Biochemist: The target is the DUF192 domain-containing protein from Roseibium aggregatum: MAAGGEIPLPTEDLTIATEKGPQQFTVEVAATDEQKAKGLMFRERMALNQGMLFLFQAAGERYFWMKNTPLSLDIIFIDDRGSIISIAEGTTPYSETVIPSQGAAKYVLELLAGTSRRLGIKPGDQVQSSSIK

The starting nanobody, numbered sequentially along its chain, is: QVQLVESGGGLVQPGGSLRLSCAASRSISSFIAMGWYRQAPGKERESVASHFVDGTIKYADSVKGRFTISRDNAKNTVYLQMNSLKPEDTAVYYCTTLRPNTGRYSWGQGTQVTVSS

The two are predicted to dock like this:
């Protein structure tokens, strides 16, 4: 349940196909500009199997930051075919450093920091969910 | 929503200088980047210079060494100092902002820069 007067985002199941097998998550979906701009700002807790999936209308270079974001995250950039382009691992909480996608991304997935290394998630891995088509 | 007010365009001789200004109606620290695009007659709009909130600056190859982008957060203003202007720099120059995480650009109305002898 969303904290403190916020409207809950929709959720969906998401799977990453890795060398260690499928890795499953339940992700909140940020689709509108307002939802994406807020992201995980002010979020103080998130379960290891949870995350946030950001949806864009078209593939393009993406620029993210950790402003107002207490959790350290792995930010995973995903192309229009559902393949991981790049991963910014272990991002610094509250940092306004600009984090580029380093390629044309149509989706961005935020997970708790360390998840990618722990589960063997790497560029080239395929991401599947009902929103990634 | 942000309003962008551009100024400083005009007619100038080759080799001359102009300084463009773009005042934003909101704190420019709330945008991940601000910058300038230009569009010459019959050409597509192209990036000229971008100033990211973390201090990163990018320039188009055609303007490196001649143009300087800067920002004044206290005045919510971004500047483009254009030196050694060439006829090829003739274009409408647009101030832009990029909102964080959304990928959406906001645009000013544009200001004409004409470089001719």
């Amino acid at each position: 349940m969303a904290a403190g007067g916020e409207i809950p985002l929709p959720t969906e199941d998401l799977t990453i196909a890795t060398e260690k097998g499928p890795q499953q998550f339940t992700v909140e979906v940020a689709a509108t500009d307002e939802q994406k701009a807020k992201g995980l700002m002010f979020r103080e807790r998130m379960a290891l199997n949870q995350g946030m999936l950001f949806l864009f209308q078209a593939a393009g270079e993406r620029y993210f930051w950790m402003k107002n974001t207490p959790l350290s995250l792995d930010i995973i950039f995903i192309d229009d075919r559902g393949s991981i382009i790049s991963i910014a691992e272990g991002t610094t909480p509250y940092s306004e450093t600009v984090i580029p996608s380093q390629g044309a991304a149509k989706y961005v997935l935020e997970l708790l920091a360390g998840t990618s290394r722990r589960l063997g998630i790497k560029p080239g891995d395929q991401v599947q969910s009902s929103s990634i088509k | 929503q942000v309003q962008l007010v551009e100024s400083g365009g005009g007619l100038v001789q080759p080799g001359g200088s102009l300084r463009l200004s773009c005042a934003a109606s909101r704190s420019i620290s709330s945008f991940i980047a601000m910058g300038w695009y230009r569009q010459a007659p019959g050409k597509e709009r192209e990036s000229v210079a971008s100033h990211f909130v973390d201090g990163t600056i990018k320039y188009a190859d055609s303007v490196k060494g001649r143009f300087t982008i800067s920002r004044d957060n206290a005045k919510n203003t971004v500047y483009l100092q254009m030196n050694s202007l060439k006829p090829e720099d003739t274009a409408v120059y647009y101030c832009t902002t990029l909102r964080p995480n959304t990928g959406r650009y906001s645009w000013g109305q544009g200001t004409q820069v004409t470089v001719s002898s």

Structural biologist: All structures and outcomes here are computed rather than measured, with each effect judged by comparing predicted interfaces.

Biochemist: What do R99N and G103W, both in the binder's CDR3, do in the first round?

Structural biologist: The pair is predicted to be harmful. Neither the starting design nor this variant can be placed reliably on the target, so contacts offer no explanation. The starting design remains the parent.

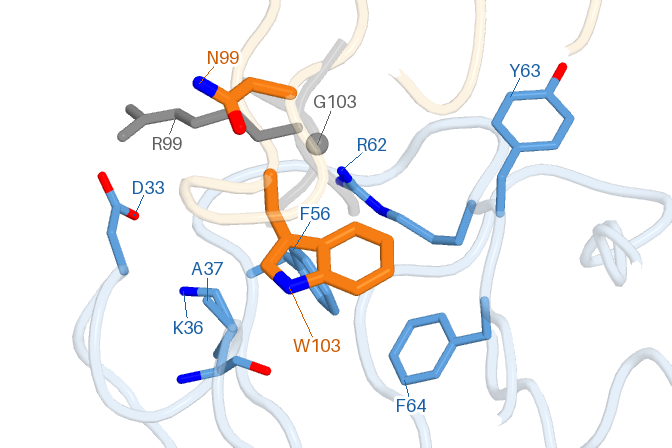
R99N and G103W near target Asp33, Arg62 and Tyr63, with old side chains gray, new ones orange and target residues blue. These views use one predicted model apiece and draw its polar contacts as dashes; a bond that most other predictions lack is treated as absent in the text.

Biochemist: What about S30Q in CDR1 with N101H in CDR3?

Structural biologist: Predicted binding is much stronger, and this becomes the parent. A definite binding mode appears, in which binder His101 hydrogen-bonds to the backbone of target Lys36 and Trp65, pairs backbone to backbone with Tyr63, and rests against Phe64. Binder Gln30 only grazes target Trp65. That suggests histidine matters more, although the mutations are not tested separately.

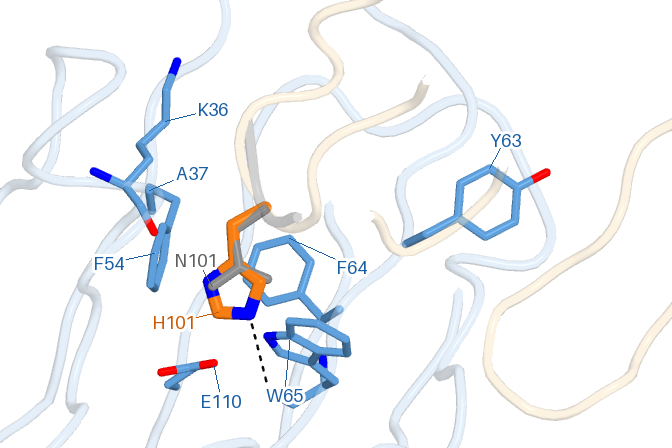
N101H among target Lys36, Tyr63, Phe64 and Trp65.

Biochemist: How do D54M in CDR2 and R104H in CDR3 fare?

Structural biologist: They are strongly disfavored by the calculation. In the parent, Asp54 touches target Val98 and hydrogen-bonds to its backbone, while binder Arg104 forms a salt bridge with target Asp33. The variant has no dependable placement. Methionine's side chain cannot replace that hydrogen bond and histidine is mostly uncharged, so either could contribute.

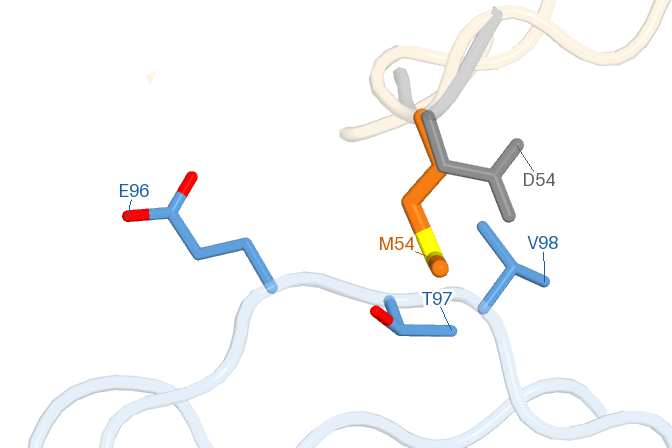
D54M overlaid on the parent's pose, beside target Glu96, Thr97 and Val98.

Biochemist: And V53K, in CDR2?

Structural biologist: The predicted effect is negative, so the parent stays. Binder Val53 lies against target Trp65, whereas lysine forms a salt bridge with target Glu96 instead. Binder Ile32 also loses its packing with target Phe64, and binder Asp54 with target Val98. In this setting, the new charge pair apparently fails to repay the lost packing.

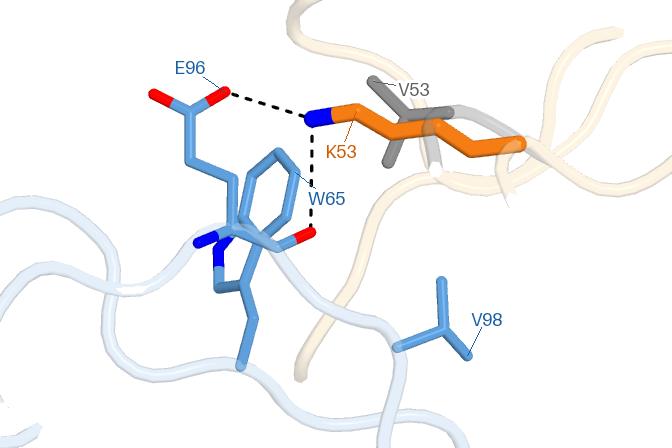
V53K with target Trp65, Glu96 and Val98.

Biochemist: What happens with H101F and R104D in CDR3?

Structural biologist: Predicted binding is much weaker, and no clear binding mode survives. Phenylalanine lacks the ring nitrogens that let histidine hydrogen-bond to the target backbone. Aspartate replaces the partner of target Asp33 with a like charge. Both are plausible causes, and this round cannot separate them.

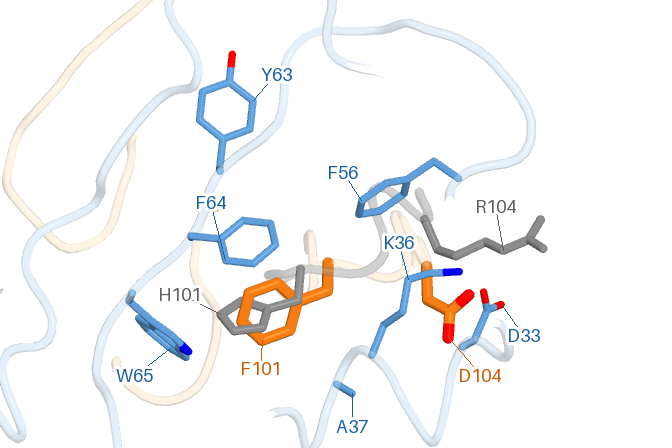
H101F and R104D near target Asp33, Lys36, Phe64 and Trp65.

Biochemist: Staying in CDR3, what about L98V with P100I?

Structural biologist: The pair is predicted to be very harmful. The parent's Leu98 and Pro100 sit against Tyr63 and Trp65 respectively, two aromatic residues of a target loop, while the variant's position is uncertain. Both replacements are hydrophobic, but they branch close to the backbone and may fit those rings poorly or reshape CDR3.

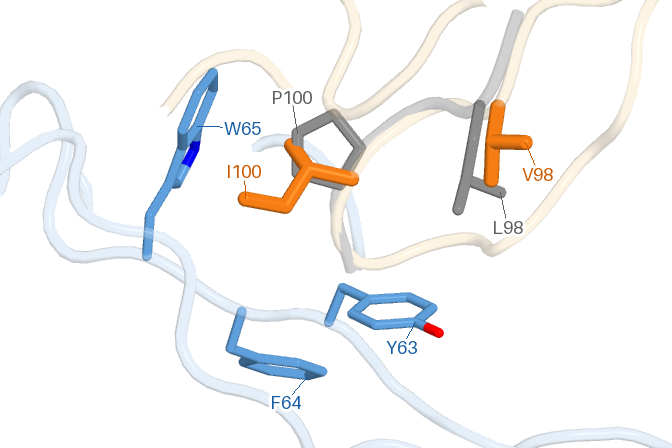
L98V and P100I beside target Tyr63, Phe64 and Trp65.

Biochemist: What does G103D do in the same binder loop?

Structural biologist: It is disfavored by the calculation. Binder Gly103 just brushes target Arg62. Aspartate makes a salt bridge with that arginine and contacts target Phe56, but also comes close to the negative charge of target Asp33. Repulsion, or the loss of glycine's flexibility, may outweigh the added contacts.

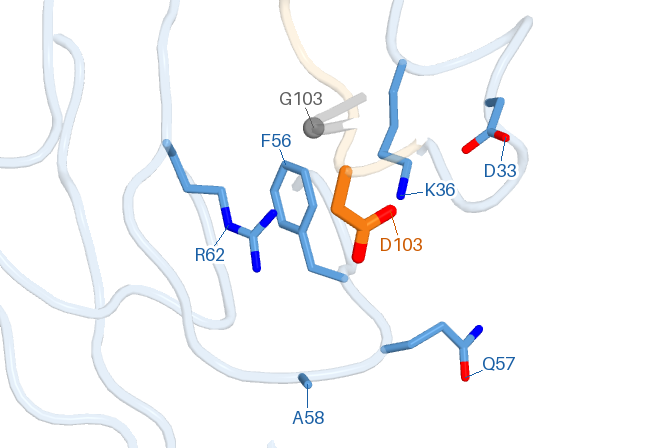
G103D with target Asp33, Phe56 and Arg62.

Biochemist: And H101Y on its own?

Structural biologist: The predicted effect is strongly negative, leaving no trustworthy pose. This time the loss belongs to position 101 alone. Tyrosine is aromatic and can hydrogen-bond, but it is longer, and probably cannot reproduce histidine's fit to the backbone of target Lys36 and Trp65.

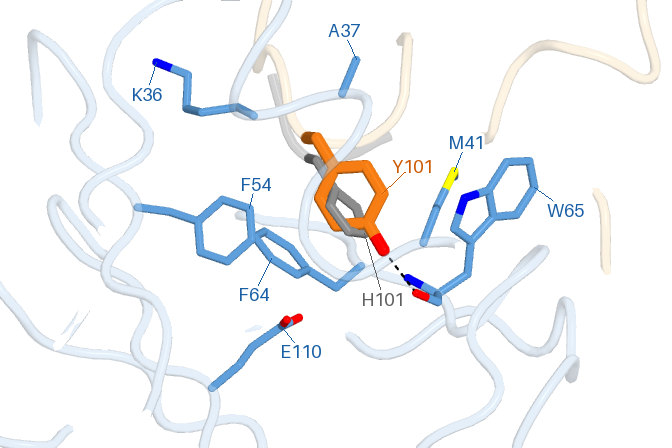
H101Y among target Lys36, Phe54, Phe64 and Trp65.

Biochemist: What comes of combining V53K in CDR2 with P100A in CDR3?

Structural biologist: The calculation strongly favors it, and both mutations enter the parent. Binder Lys53 bridges to target Glu96 while keeping contact with Trp65, despite the nearby positive charge of target Lys67. Binder Ala100 meets Trp65 as proline does. Elsewhere, binder Asp54 reaches target Thr97, binder His101 reaches target Phe54, and binder Arg99 gains a salt bridge with target Glu34.

Since V53K alone is disfavored in the same parent, P100A makes the difference when lysine is present. Removing proline's backbone constraint may let the loops settle together.

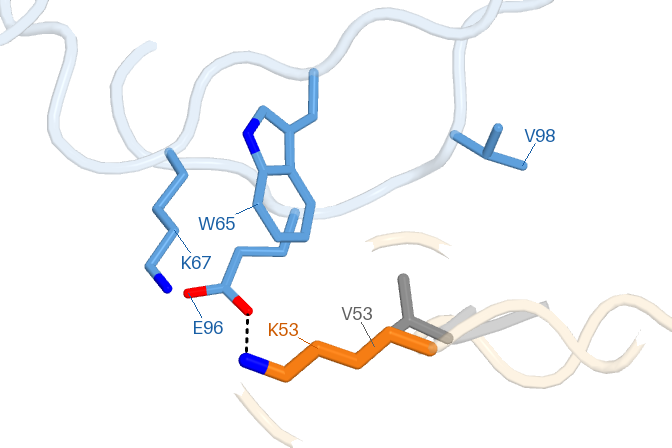
V53K with target Trp65, Lys67 and Glu96.

Biochemist: How about I32L in CDR1 and F52Y in CDR2?

Structural biologist: Predicted binding is far weaker. Binder Leu32 keeps isoleucine's contacts with target Tyr63, Trp65 and Val98 but loses Phe64. Binder Tyr52 touches Tyr63 and Val98 as phenylalanine does, while binder His101 loses target Phe54. Altered branching or the added hydroxyl may disturb a close fit, but neither can be singled out.

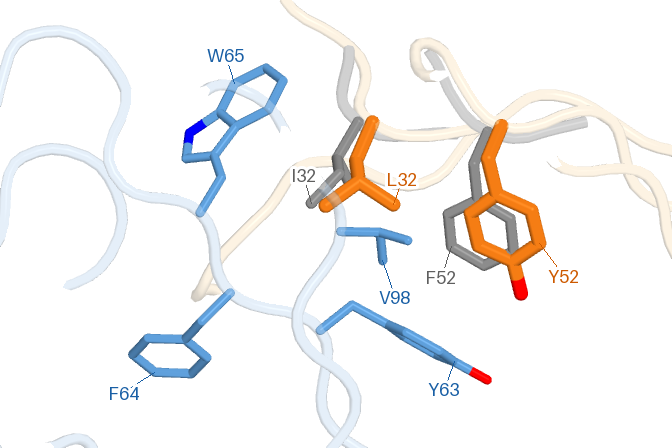
I32L and F52Y beside target Tyr63, Phe64, Trp65 and Val98.

Biochemist: What does R104I do in CDR3?

Structural biologist: It is predicted to be helpful and is carried forward. The salt bridge with target Asp33 disappears, and isoleucine makes no lasting contact of its own. Binder Arg99 gains packing with target Ala37, and binder His101 with target Trp65, while binder Ile32 loses target Phe64 and binder Lys53 loses Trp65. These exchanges do not clearly explain the gain, which may come indirectly from how CDR3 sits.

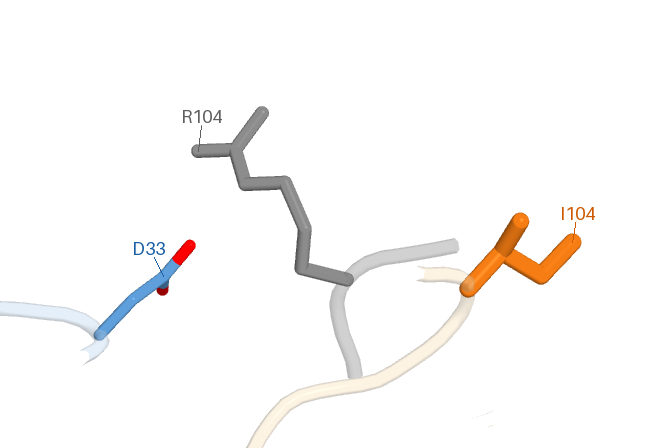
R104I and target Asp33.

Biochemist: And F52W, in CDR2?

Structural biologist: That is predicted to be very harmful. Binder Phe52 spans target Tyr63 and Val98, but tryptophan keeps only Tyr63. Binder Asp54 also loses its contact with target Thr97 and its hydrogen bond to the Val98 backbone. The larger ring seems to push CDR2 away from that target loop.

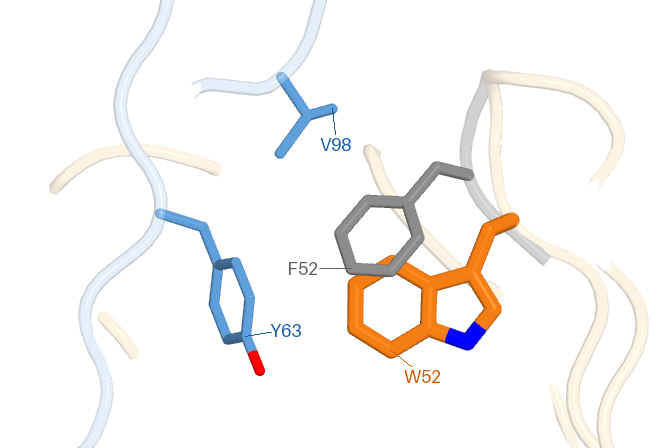
F52W with target Tyr63 and Val98.

Biochemist: How does L98F fare in CDR3?

Structural biologist: Predicted binding is weaker. Leucine and phenylalanine both lie against target Tyr63, so the contacts do not explain the difference. The parent keeps leucine.

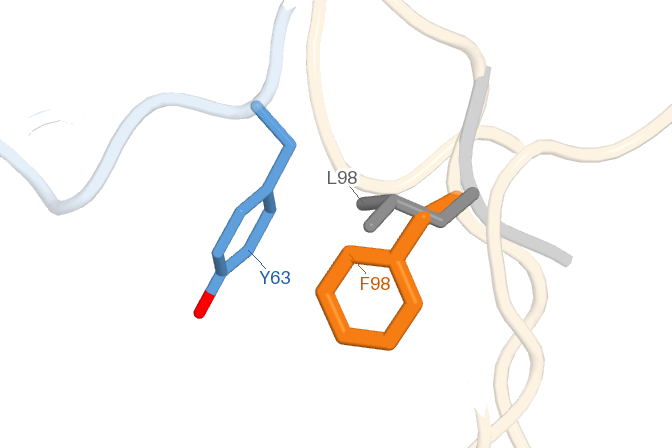
L98F beside target Tyr63.

Biochemist: What about I57T in CDR2 with A100P in CDR3?

Structural biologist: The predicted effect is strongly negative. Neither residue at binder position 57 consistently touches the target, and proline still meets target Trp65. However, binder Phe52 loses target Val98, and binder Lys53 loses its salt bridge with target Glu96. This fits the idea that proline suits a Lys53 design poorly, though I57T may also contribute.

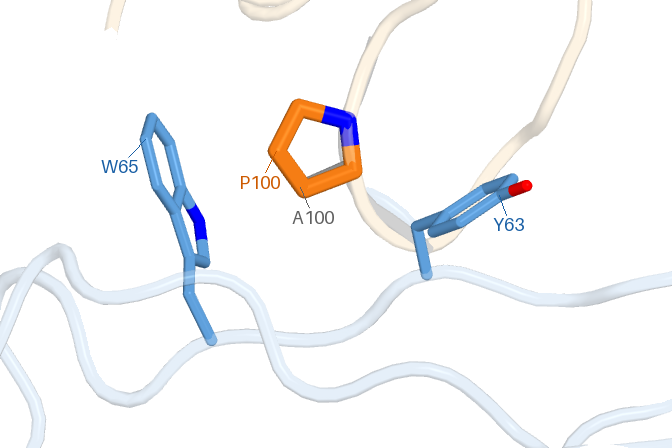
A100P with target Tyr63 and Trp65.

Biochemist: And L98V together with T102K, both in CDR3?

Structural biologist: The calculation heavily disfavors them, and the binder no longer has a well-defined position. The parent's Thr102 nestles against the target's helical Asp33, Lys36 and Ala37, where a long, positive lysine might crowd the helix or repel Lys36. Valine might fall short of target Tyr63. L98V never appears alone, so its share is uncertain.

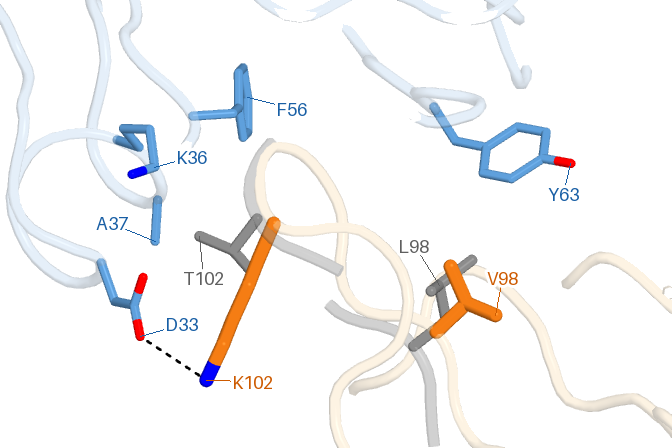
L98V and T102K near target Asp33, Lys36, Ala37 and Tyr63.

Biochemist: Which design comes out best overall?

Structural biologist: The one carrying S30Q, V53K, P100A, N101H and R104I, with a confidently modelled interface and much stronger predicted binding than the start: QVQLVESGGGLVQPGGSLRLSCAASRSISQFIAMGWYRQAPGKERESVASHFKDGTIKYADSVKGRFTISRDNAKNTVYLQMNSLKPEDTAVYYCTTLRAHTGIYSWGQGTQVTVSS

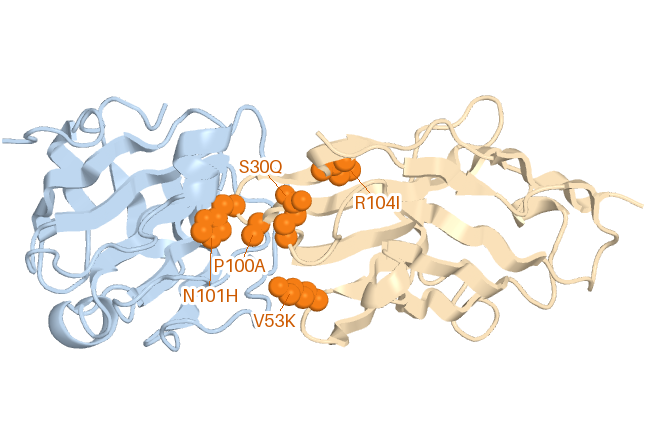
The whole final complex, with the target pale blue, the binder pale orange and side chains that differ from the start as orange spheres.

Biochemist: So what does this target want from a binder?

Structural biologist: The predictions favor histidine at binder position 101, hydrogen-bonding to the target backbone while lying against Lys36, Phe54, Phe64 and Trp65. Beside it, they favor small residues: Ala100 on target Trp65 and Thr102 on the target helix. Hydrophobic binder residues Ile32, Phe52 and Leu98 gather around target Tyr63. Target Val98 is covered by binder Ile32, Phe52, Asp54 and Thr56, with Asp54 also bonding to its backbone. Binder Lys53 pairs with target Glu96, but is favored only alongside Ala100. At binder position 104, isoleucine is preferred to a salt-bridging arginine.

The predictions argue against larger rings at binder positions 52 and 101, phenylalanine at 98, aspartate at 103, and proline at 100 together with Lys53. Overall, they appear to reward close fit and hydrogen bonds to the target backbone more reliably than added salt bridges.